Student: The target is an HTH merR-type domain-containing protein: MRIGELSKETGVSERALRHYEEKGLLPSKRLANGYRDFDGSAIEKVELIQMYLQIGLNLEETERMLRCLEIEPHLYENPCSSILALYEDKLDEVTKQITLLSNIQTNLQKHVSLLKQAKEKG

The starting minibinder is: MDLADMFLRLPFVFQQALIHLRERGKSWRTRRRLMRAIKKAQRALKRGEDDARARYEEVLSFFSL

The predicted pose of the binder on its target:
Amino acid sequence: MRIGELSKETGVSERALRHYEEKGLLPSKRLANGYRDFDGSAIEKVELIQMYLQIGLNLEETERMLRCLEIEPHLYENPCSSILALYEDKLDEVTKQITLLSNIQTNLQKHVSLLKQAKEKG
Amino acid sequence: MDLADMFLRLPFVFQQALIHLRERGKSWRTRRRLMRAIKKAQRALKRGEDDARARYEEVLSFFSL
Repeated sequence: MRIGELSKETGVSERALRHYEEKGLLPSKRLANGYRDFDGSAIEKVELIQMYLQIGLNLEETERMLRCLEIEPHLYENPCSSILALYEDKLDEVTKQITLLSNIQTNLQKHVSLLKQAKEKG
Repeated sequence: MDLADMFLRLPFVFQQALIHLRERGKSWRTRRRLMRAIKKAQRALKRGEDDARARYEEVLSFFSL
């Protein structure tokens, strides 16, 4: 299928689809006229890419996930070591964000308490 | 299993379900049904909708095919 049809079927812009193809995430063939031709599995692969991005992976991380599961399709029975490292890094990143938000929450609670006390004494 | 864990696992579940259906020679129509079920589950989980768990379990049912 041509890139316009793939874009219509997936709801992903042609620019994003070209970017995925240039990064090696979305294979295509070149027709005699030079146009990209995507096979029947392209819709499924675009949907997978979109879902990995939605859970917080970037394109490089998504490419590693897709590649690992092509080599080792039984993730939880025999995980690729790069997937474990990727998840450990994402856990650390999210943990730092939670810590920051927790500190903000604590400071806001203190300010609310002080303002309520001032209002009661006033 | 909470909804956040389901949301994070959903891309893996989708990829594994596609492999499962292909290994068993299931039709394009069946894989299309999976894709529709996955999109509904992802939307429901992201939004925390009441049917999110049921949508996720519908996706898991494809492993029984």

Tutor: All structures and binding effects here come from computation, not measurement.

Student: What does p.Gln16Phe do? Binder Gln16, in helix 1, hydrogen-bonds to the backbone of target Pro73.

Tutor: It is predicted to be very harmful, leaving no reliable binding arrangement. Phenylalanine's side chain cannot form that bond, which may contribute.

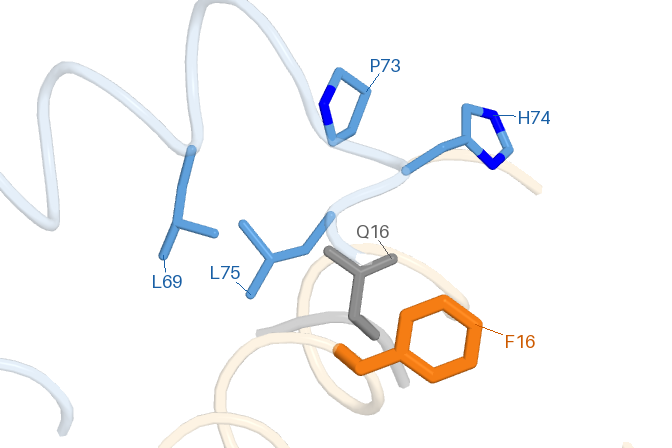
Substitution p.Gln16Phe, with the old side chain gray, the new one orange, and target Leu69, Pro73 and His74 blue. Throughout, dashed lines are the polar contacts of just the one model drawn; some don't hold up in repeat predictions, and the text doesn't count them.

Student: And p.Pro11Phe? This helix 1 proline rests against target Met51, Tyr52 and Ile55.

Tutor: Severely harmful, by prediction. The binder's placement becomes uncertain, perhaps because a large ring cannot fit where compact proline sits.

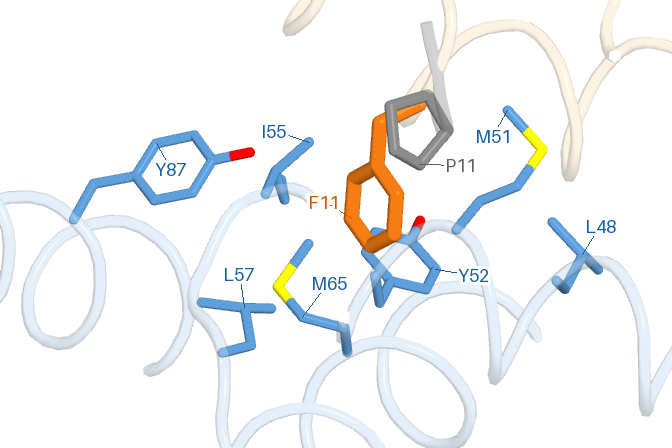
Substitution p.Pro11Phe overlaid on the earlier pose, with target Met51, Tyr52 and Ile55.

Student: In helix 2, p.Met35Lys replaces a methionine touching target Ile43 and Glu44.

Tutor: That is predicted to be harmful, and no clear complex emerges. Despite the nearby acid, nonpolar packing may matter more here than charge.

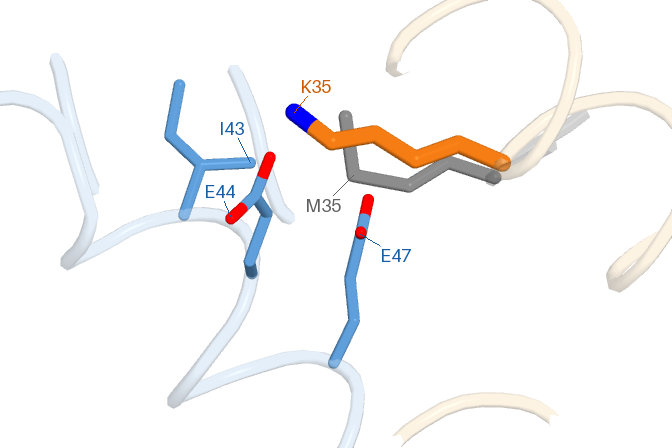
Substitution p.Met35Lys with target Ile43, Glu44 and Glu47.

Student: What about p.Gln15Ala? This helix 1 glutamine contacts target Leu48 and Leu69 and hydrogen-bonds to Tyr52.

Tutor: It is predicted to be harmless but no gain, so the start remains the incumbent. Alanine keeps only target Leu48, suggesting the hydrogen bond is dispensable.

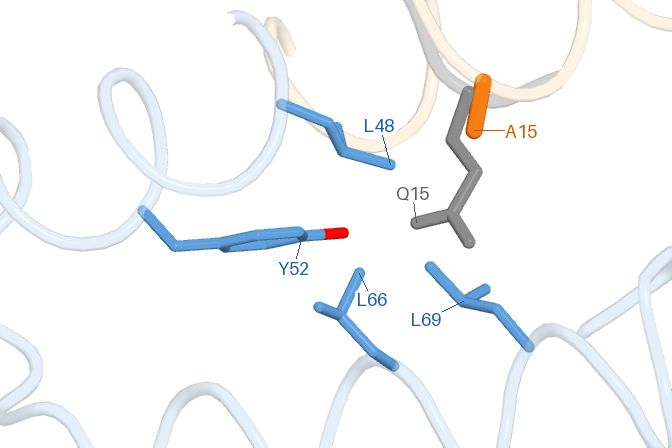
Substitution p.Gln15Ala with target Leu48, Tyr52 and Leu69.

Student: Binder Lys39, in helix 2, forms a salt bridge with target Glu47. How does p.Lys39Arg fare?

Tutor: The predicted effect is very harmful, with no dependable pose. The charge is preserved, so arginine's longer reach or broader tip may be the problem.

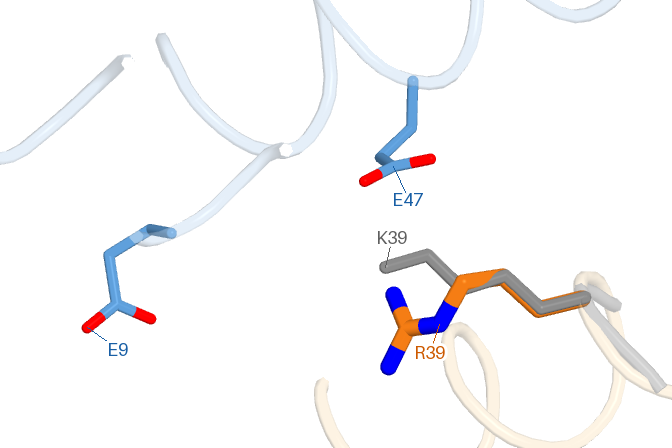
Substitution p.Lys39Arg overlaid on the earlier pose, with target Glu9 and Glu47.

Student: And p.Lys39Glu, at the same salt bridge?

Tutor: Also predicted to be very harmful. The binder finds no settled position, plausibly because the new acid repels target Glu47.

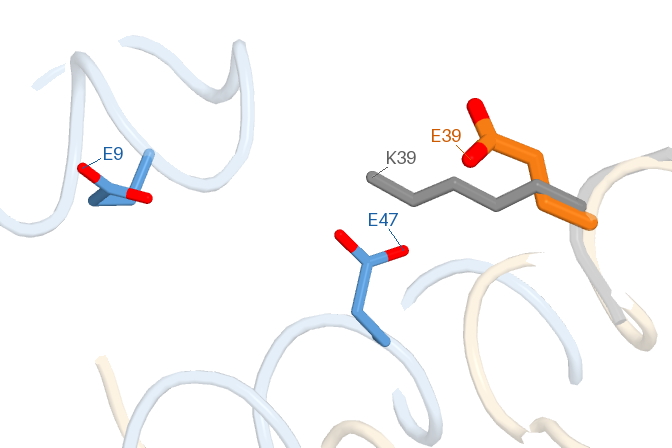
Substitution p.Lys39Glu overlaid on the earlier pose, with target Glu9 and Glu47.

Student: What does p.Pro11Tyr do where proline meets target Met51, Tyr52 and Ile55?

Tutor: The prediction is strongly harmful, with the complex unresolved. Like phenylalanine, tyrosine probably crowds this patch, and it also gives up proline's backbone constraint.

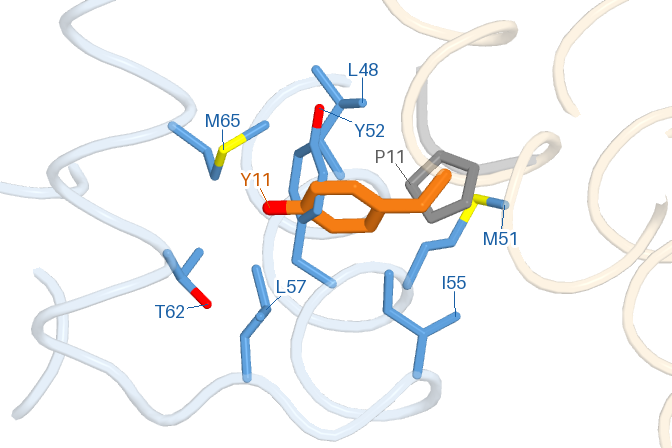
Substitution p.Pro11Tyr overlaid on the earlier pose, with target Met51, Tyr52 and Ile55.

Student: Binder Phe12, in helix 1, touches target Tyr52, Met65, Leu69, Leu75 and Tyr87. What about p.Phe12Ser?

Tutor: It is predicted to be very harmful, and no convincing pose remains. A polar hydroxyl may suit this largely hydrophobic patch poorly.

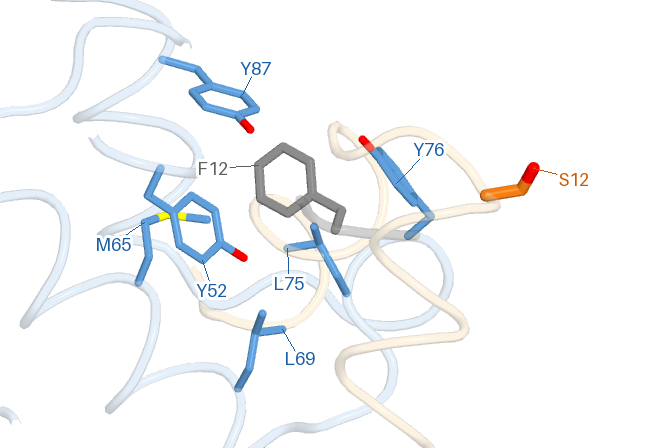
Substitution p.Phe12Ser overlaid on the earlier pose, with target Tyr52, Met65, Leu69 and Tyr87.

Student: Consider p.Pro11Ile + p.Phe14Val. Both helix 1 residues touch target Met51; the phenylalanine also reaches target Glu47 and Leu48.

Tutor: Together they are predicted to be severely harmful, leaving the placement unclear. Two beta-branched residues may strain the helix, but neither can be blamed individually.

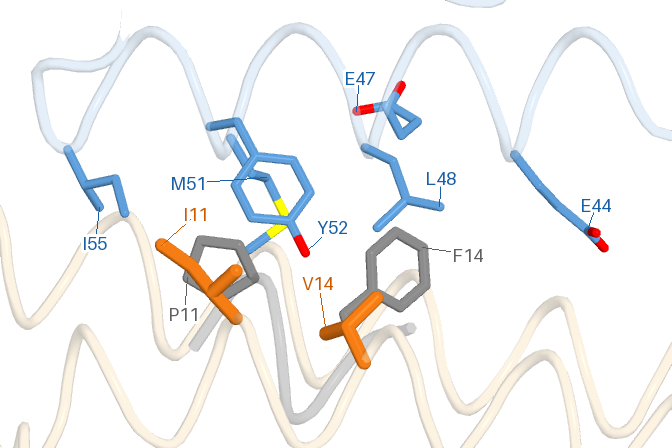
Substitutions p.Pro11Ile + p.Phe14Val overlaid on the earlier pose, with target Glu47, Leu48, Met51 and Tyr52.

Student: And p.Phe14Ala alone, removing the ring that meets target Glu47, Leu48 and Met51?

Tutor: This variant is predicted to be helpful and becomes the incumbent. Alanine keeps only target Met51, while binder Gln15 gains a hydrogen bond to target Leu66's backbone and binder Arg22 loses its bridge to target Glu44. Removing a rigid ring may let the helix settle differently.

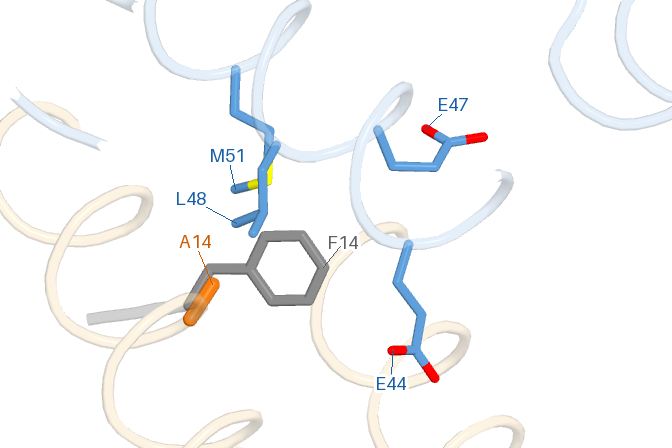
Substitution p.Phe14Ala with target Glu47, Leu48 and Met51.

Student: What about p.Arg22Leu + p.Gln42Phe? The helix 1 arginine now pairs with target Glu70; the helix 2 glutamine touches target Met51 and hydrogen-bonds to Gln54.

Tutor: The pair is predicted to be very harmful, with no trustworthy complex. Both replacements remove polar groups, a plausible cause, though their effects cannot be separated.

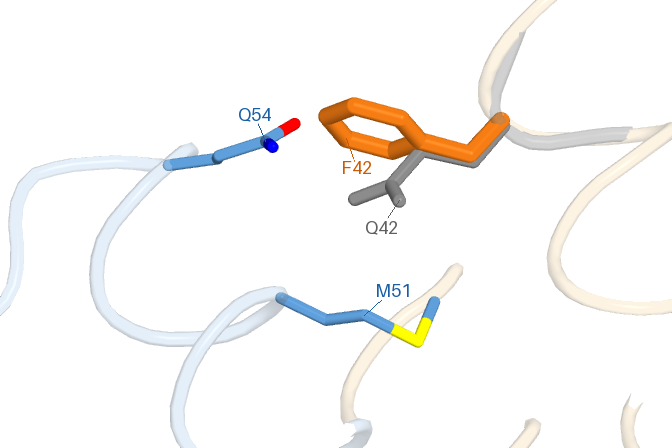
Substitution p.Gln42Phe overlaid on the earlier pose, with target Met51 and Gln54.

Student: In helix 2, p.Ile38Ala shortens a side chain lying against target Met51.

Tutor: Helpful, the prediction says, so it joins p.Phe14Ala in the incumbent. Alanine still touches target Met51. Binder Arg22 and Arg32 gain salt bridges to target Glu44 and Glu47 respectively, while binder Phe12 leaves target Tyr52, Ile55 and Met65. Less bulk may allow better charge pairing.

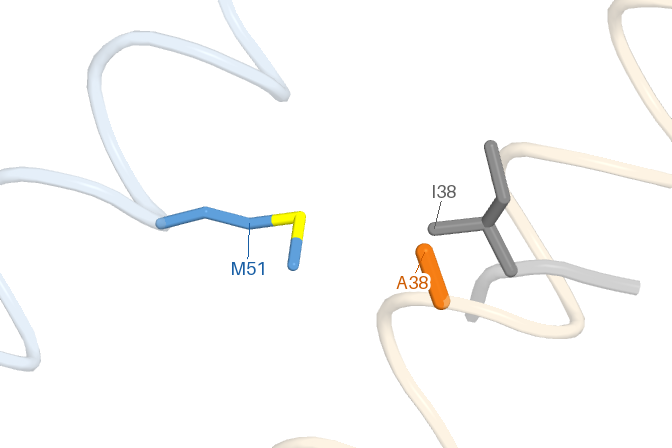
Substitution p.Ile38Ala with target Met51.

Student: Binder Gln16 now only grazes target Leu69. What does p.Gln16Ile do?

Tutor: It is predicted to be very harmful, with no reliable placement. So faint a contact does not explain this, although both hydrophobic replacements here fare badly.

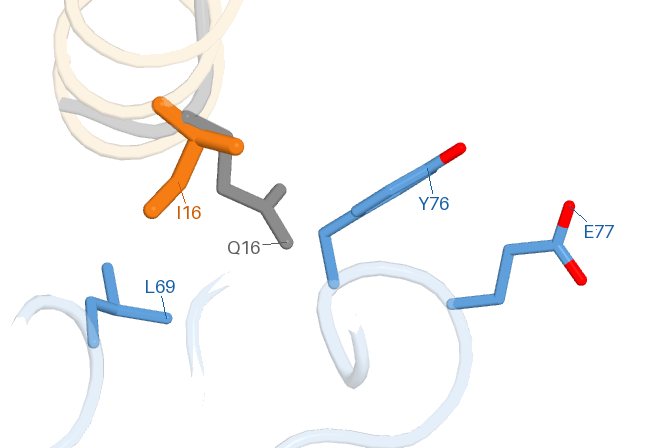
Substitution p.Gln16Ile overlaid on the earlier pose, with target Leu69, Tyr76 and Glu77.

Student: And p.Glu23Asn? This helix 1 glutamate just brushes target Pro73 and His74.

Tutor: The predicted effect is strongly harmful, and the pose becomes uncertain. The contacts offer no explanation; asparagine's low helix propensity might contribute.

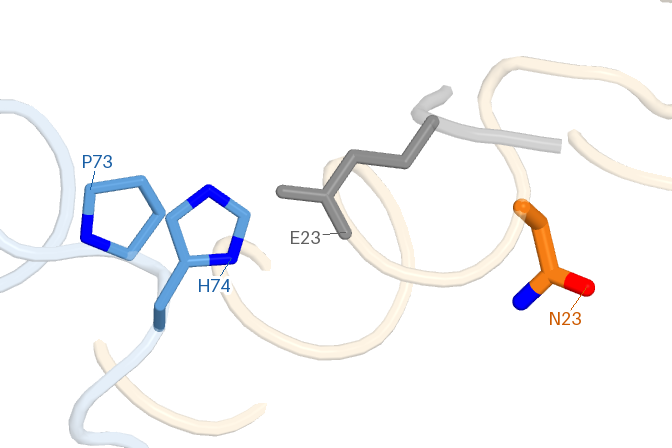
Substitution p.Glu23Asn overlaid on the earlier pose, with target Pro73 and His74.

Student: Binder Leu18, in helix 1, leans on target Glu44. How about p.Leu18Tyr?

Tutor: Very harmful, by prediction. Tyrosine hydrogen-bonds to target Glu47 and touches Leu48, but target Glu44 loses its bridge to binder Arg22 and its packing with binder Arg31. The new contacts apparently cannot repay that disruption.

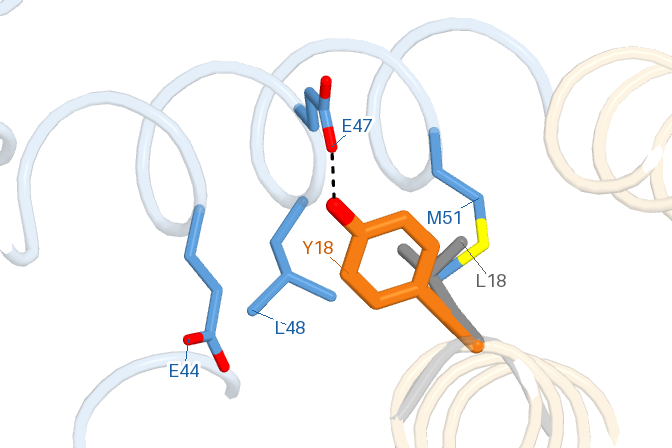
Substitution p.Leu18Tyr, with the old binder overlaid on the new pose beside target Glu44, Glu47 and Leu48.

Student: What of p.Asp5Thr + p.Phe12Ala, in helix 1? The aspartate has no consistent target contact; the phenylalanine now touches target Leu69 and Ile83.

Tutor: The combination is predicted to be helpful, and both enter the incumbent. Threonine has no lasting contact either, and alanine skims target Tyr52, Met65 and Leu69. The ring seems dispensable in this background, but the contacts do not explain the gain, and neither substitution earns separate credit.

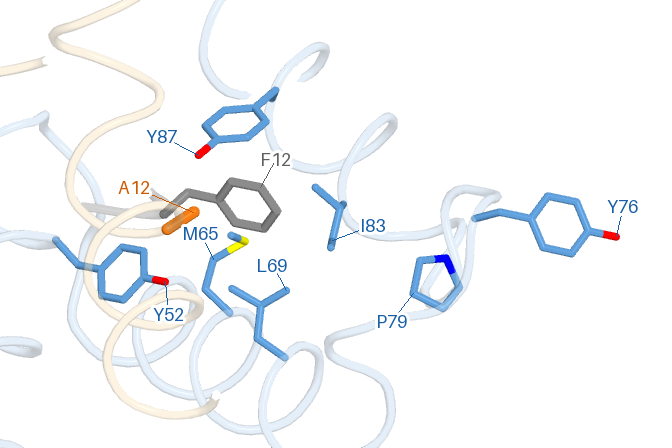
Substitution p.Phe12Ala with target Tyr52, Met65, Leu69 and Ile83.

Student: And p.Gln16Arg + p.Glu23Asp? The glutamine now rests on target Leu69; the glutamate hardly reaches target Pro73 and His74.

Tutor: They are predicted to be very harmful, yielding no clear complex. Either could be responsible, since both positions are also sensitive when changed alone.

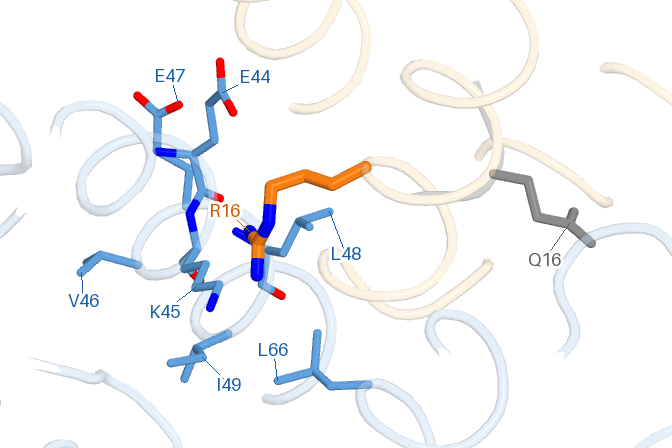
Substitution p.Gln16Arg overlaid on the earlier pose, with target Glu44, Glu47, Leu48 and Leu66.

Student: Binder Arg32, in helix 2, bridges to target Glu47. What does p.Arg32Gln do?

Tutor: Prediction marks it as severely harmful, without a settled pose. Losing a positive charge beside this acidic surface is a likely reason.

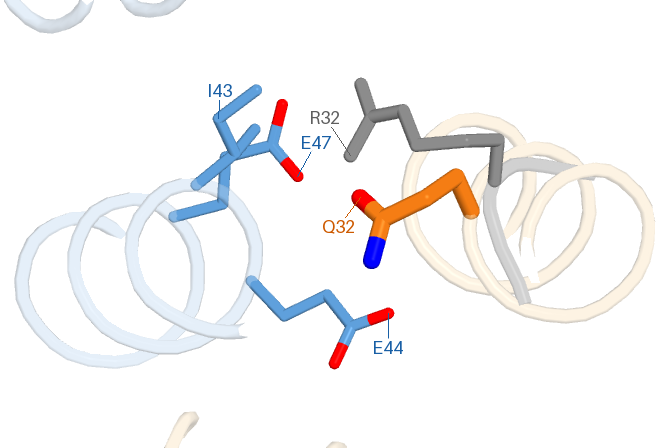
Substitution p.Arg32Gln overlaid on the earlier pose, with target Ile43, Glu44 and Glu47.

Student: How about p.Ala14Met, where alanine touches target Met51?

Tutor: It is predicted to be harmless, ranking about level, so alanine stays. Methionine adds target Glu47 and Leu48, but binder Arg32 loses its salt bridge. Gains and losses may cancel, and a flexible chain seems easier to accommodate than phenylalanine.

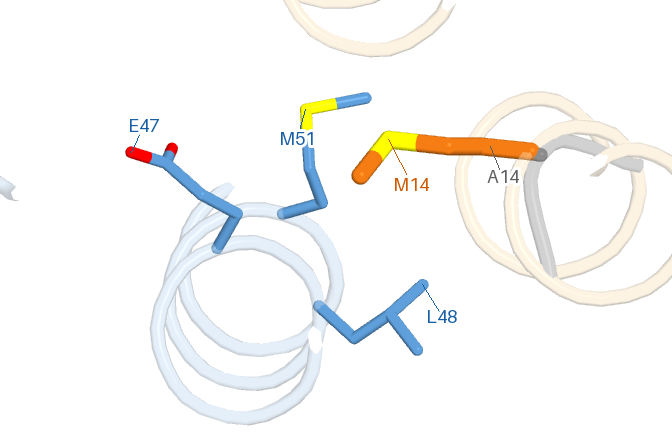
Substitution p.Ala14Met with target Glu47, Leu48 and Met51.

Student: Which design ranks best overall?

Tutor: The one carrying p.Asp5Thr + p.Phe12Ala + p.Phe14Ala + p.Ile38Ala ranks far above the start, with a confidently predicted interface: MDLATMFLRLPAVAQQALIHLRERGKSWRTRRRLMRAAKKAQRALKRGEDDARARYEEVLSFFSL

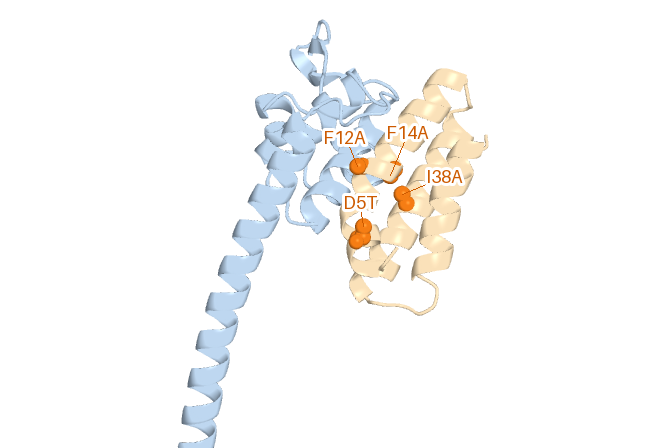
The final complex, target pale blue and binder pale orange, with side chains differing from the start as orange spheres.

Student: What does this target want from a binder?

Tutor: The predictions favor compact residues around target Met51: binder Pro11, Ala14 and Ala38, with methionine tolerated at 14. Binder Phe7, Leu10 and Gln42 complete the packing around target Met51 and Ile55. Target Glu44 and Glu47 favor positive partners, supplied by binder Arg22, Arg31, Arg32 and Lys39, with nonpolar Leu18 and Met35 alongside. Binder Gln16 and Glu23 are best retained despite modest contacts, whereas the well-connected Gln15 tolerates alanine in the starting design.

On the binder, the predictions disfavor aromatic rings at 11, 14, 16 and 18, serine at 12, lysine at 35, glutamine at 32, and either arginine or glutamate at 39.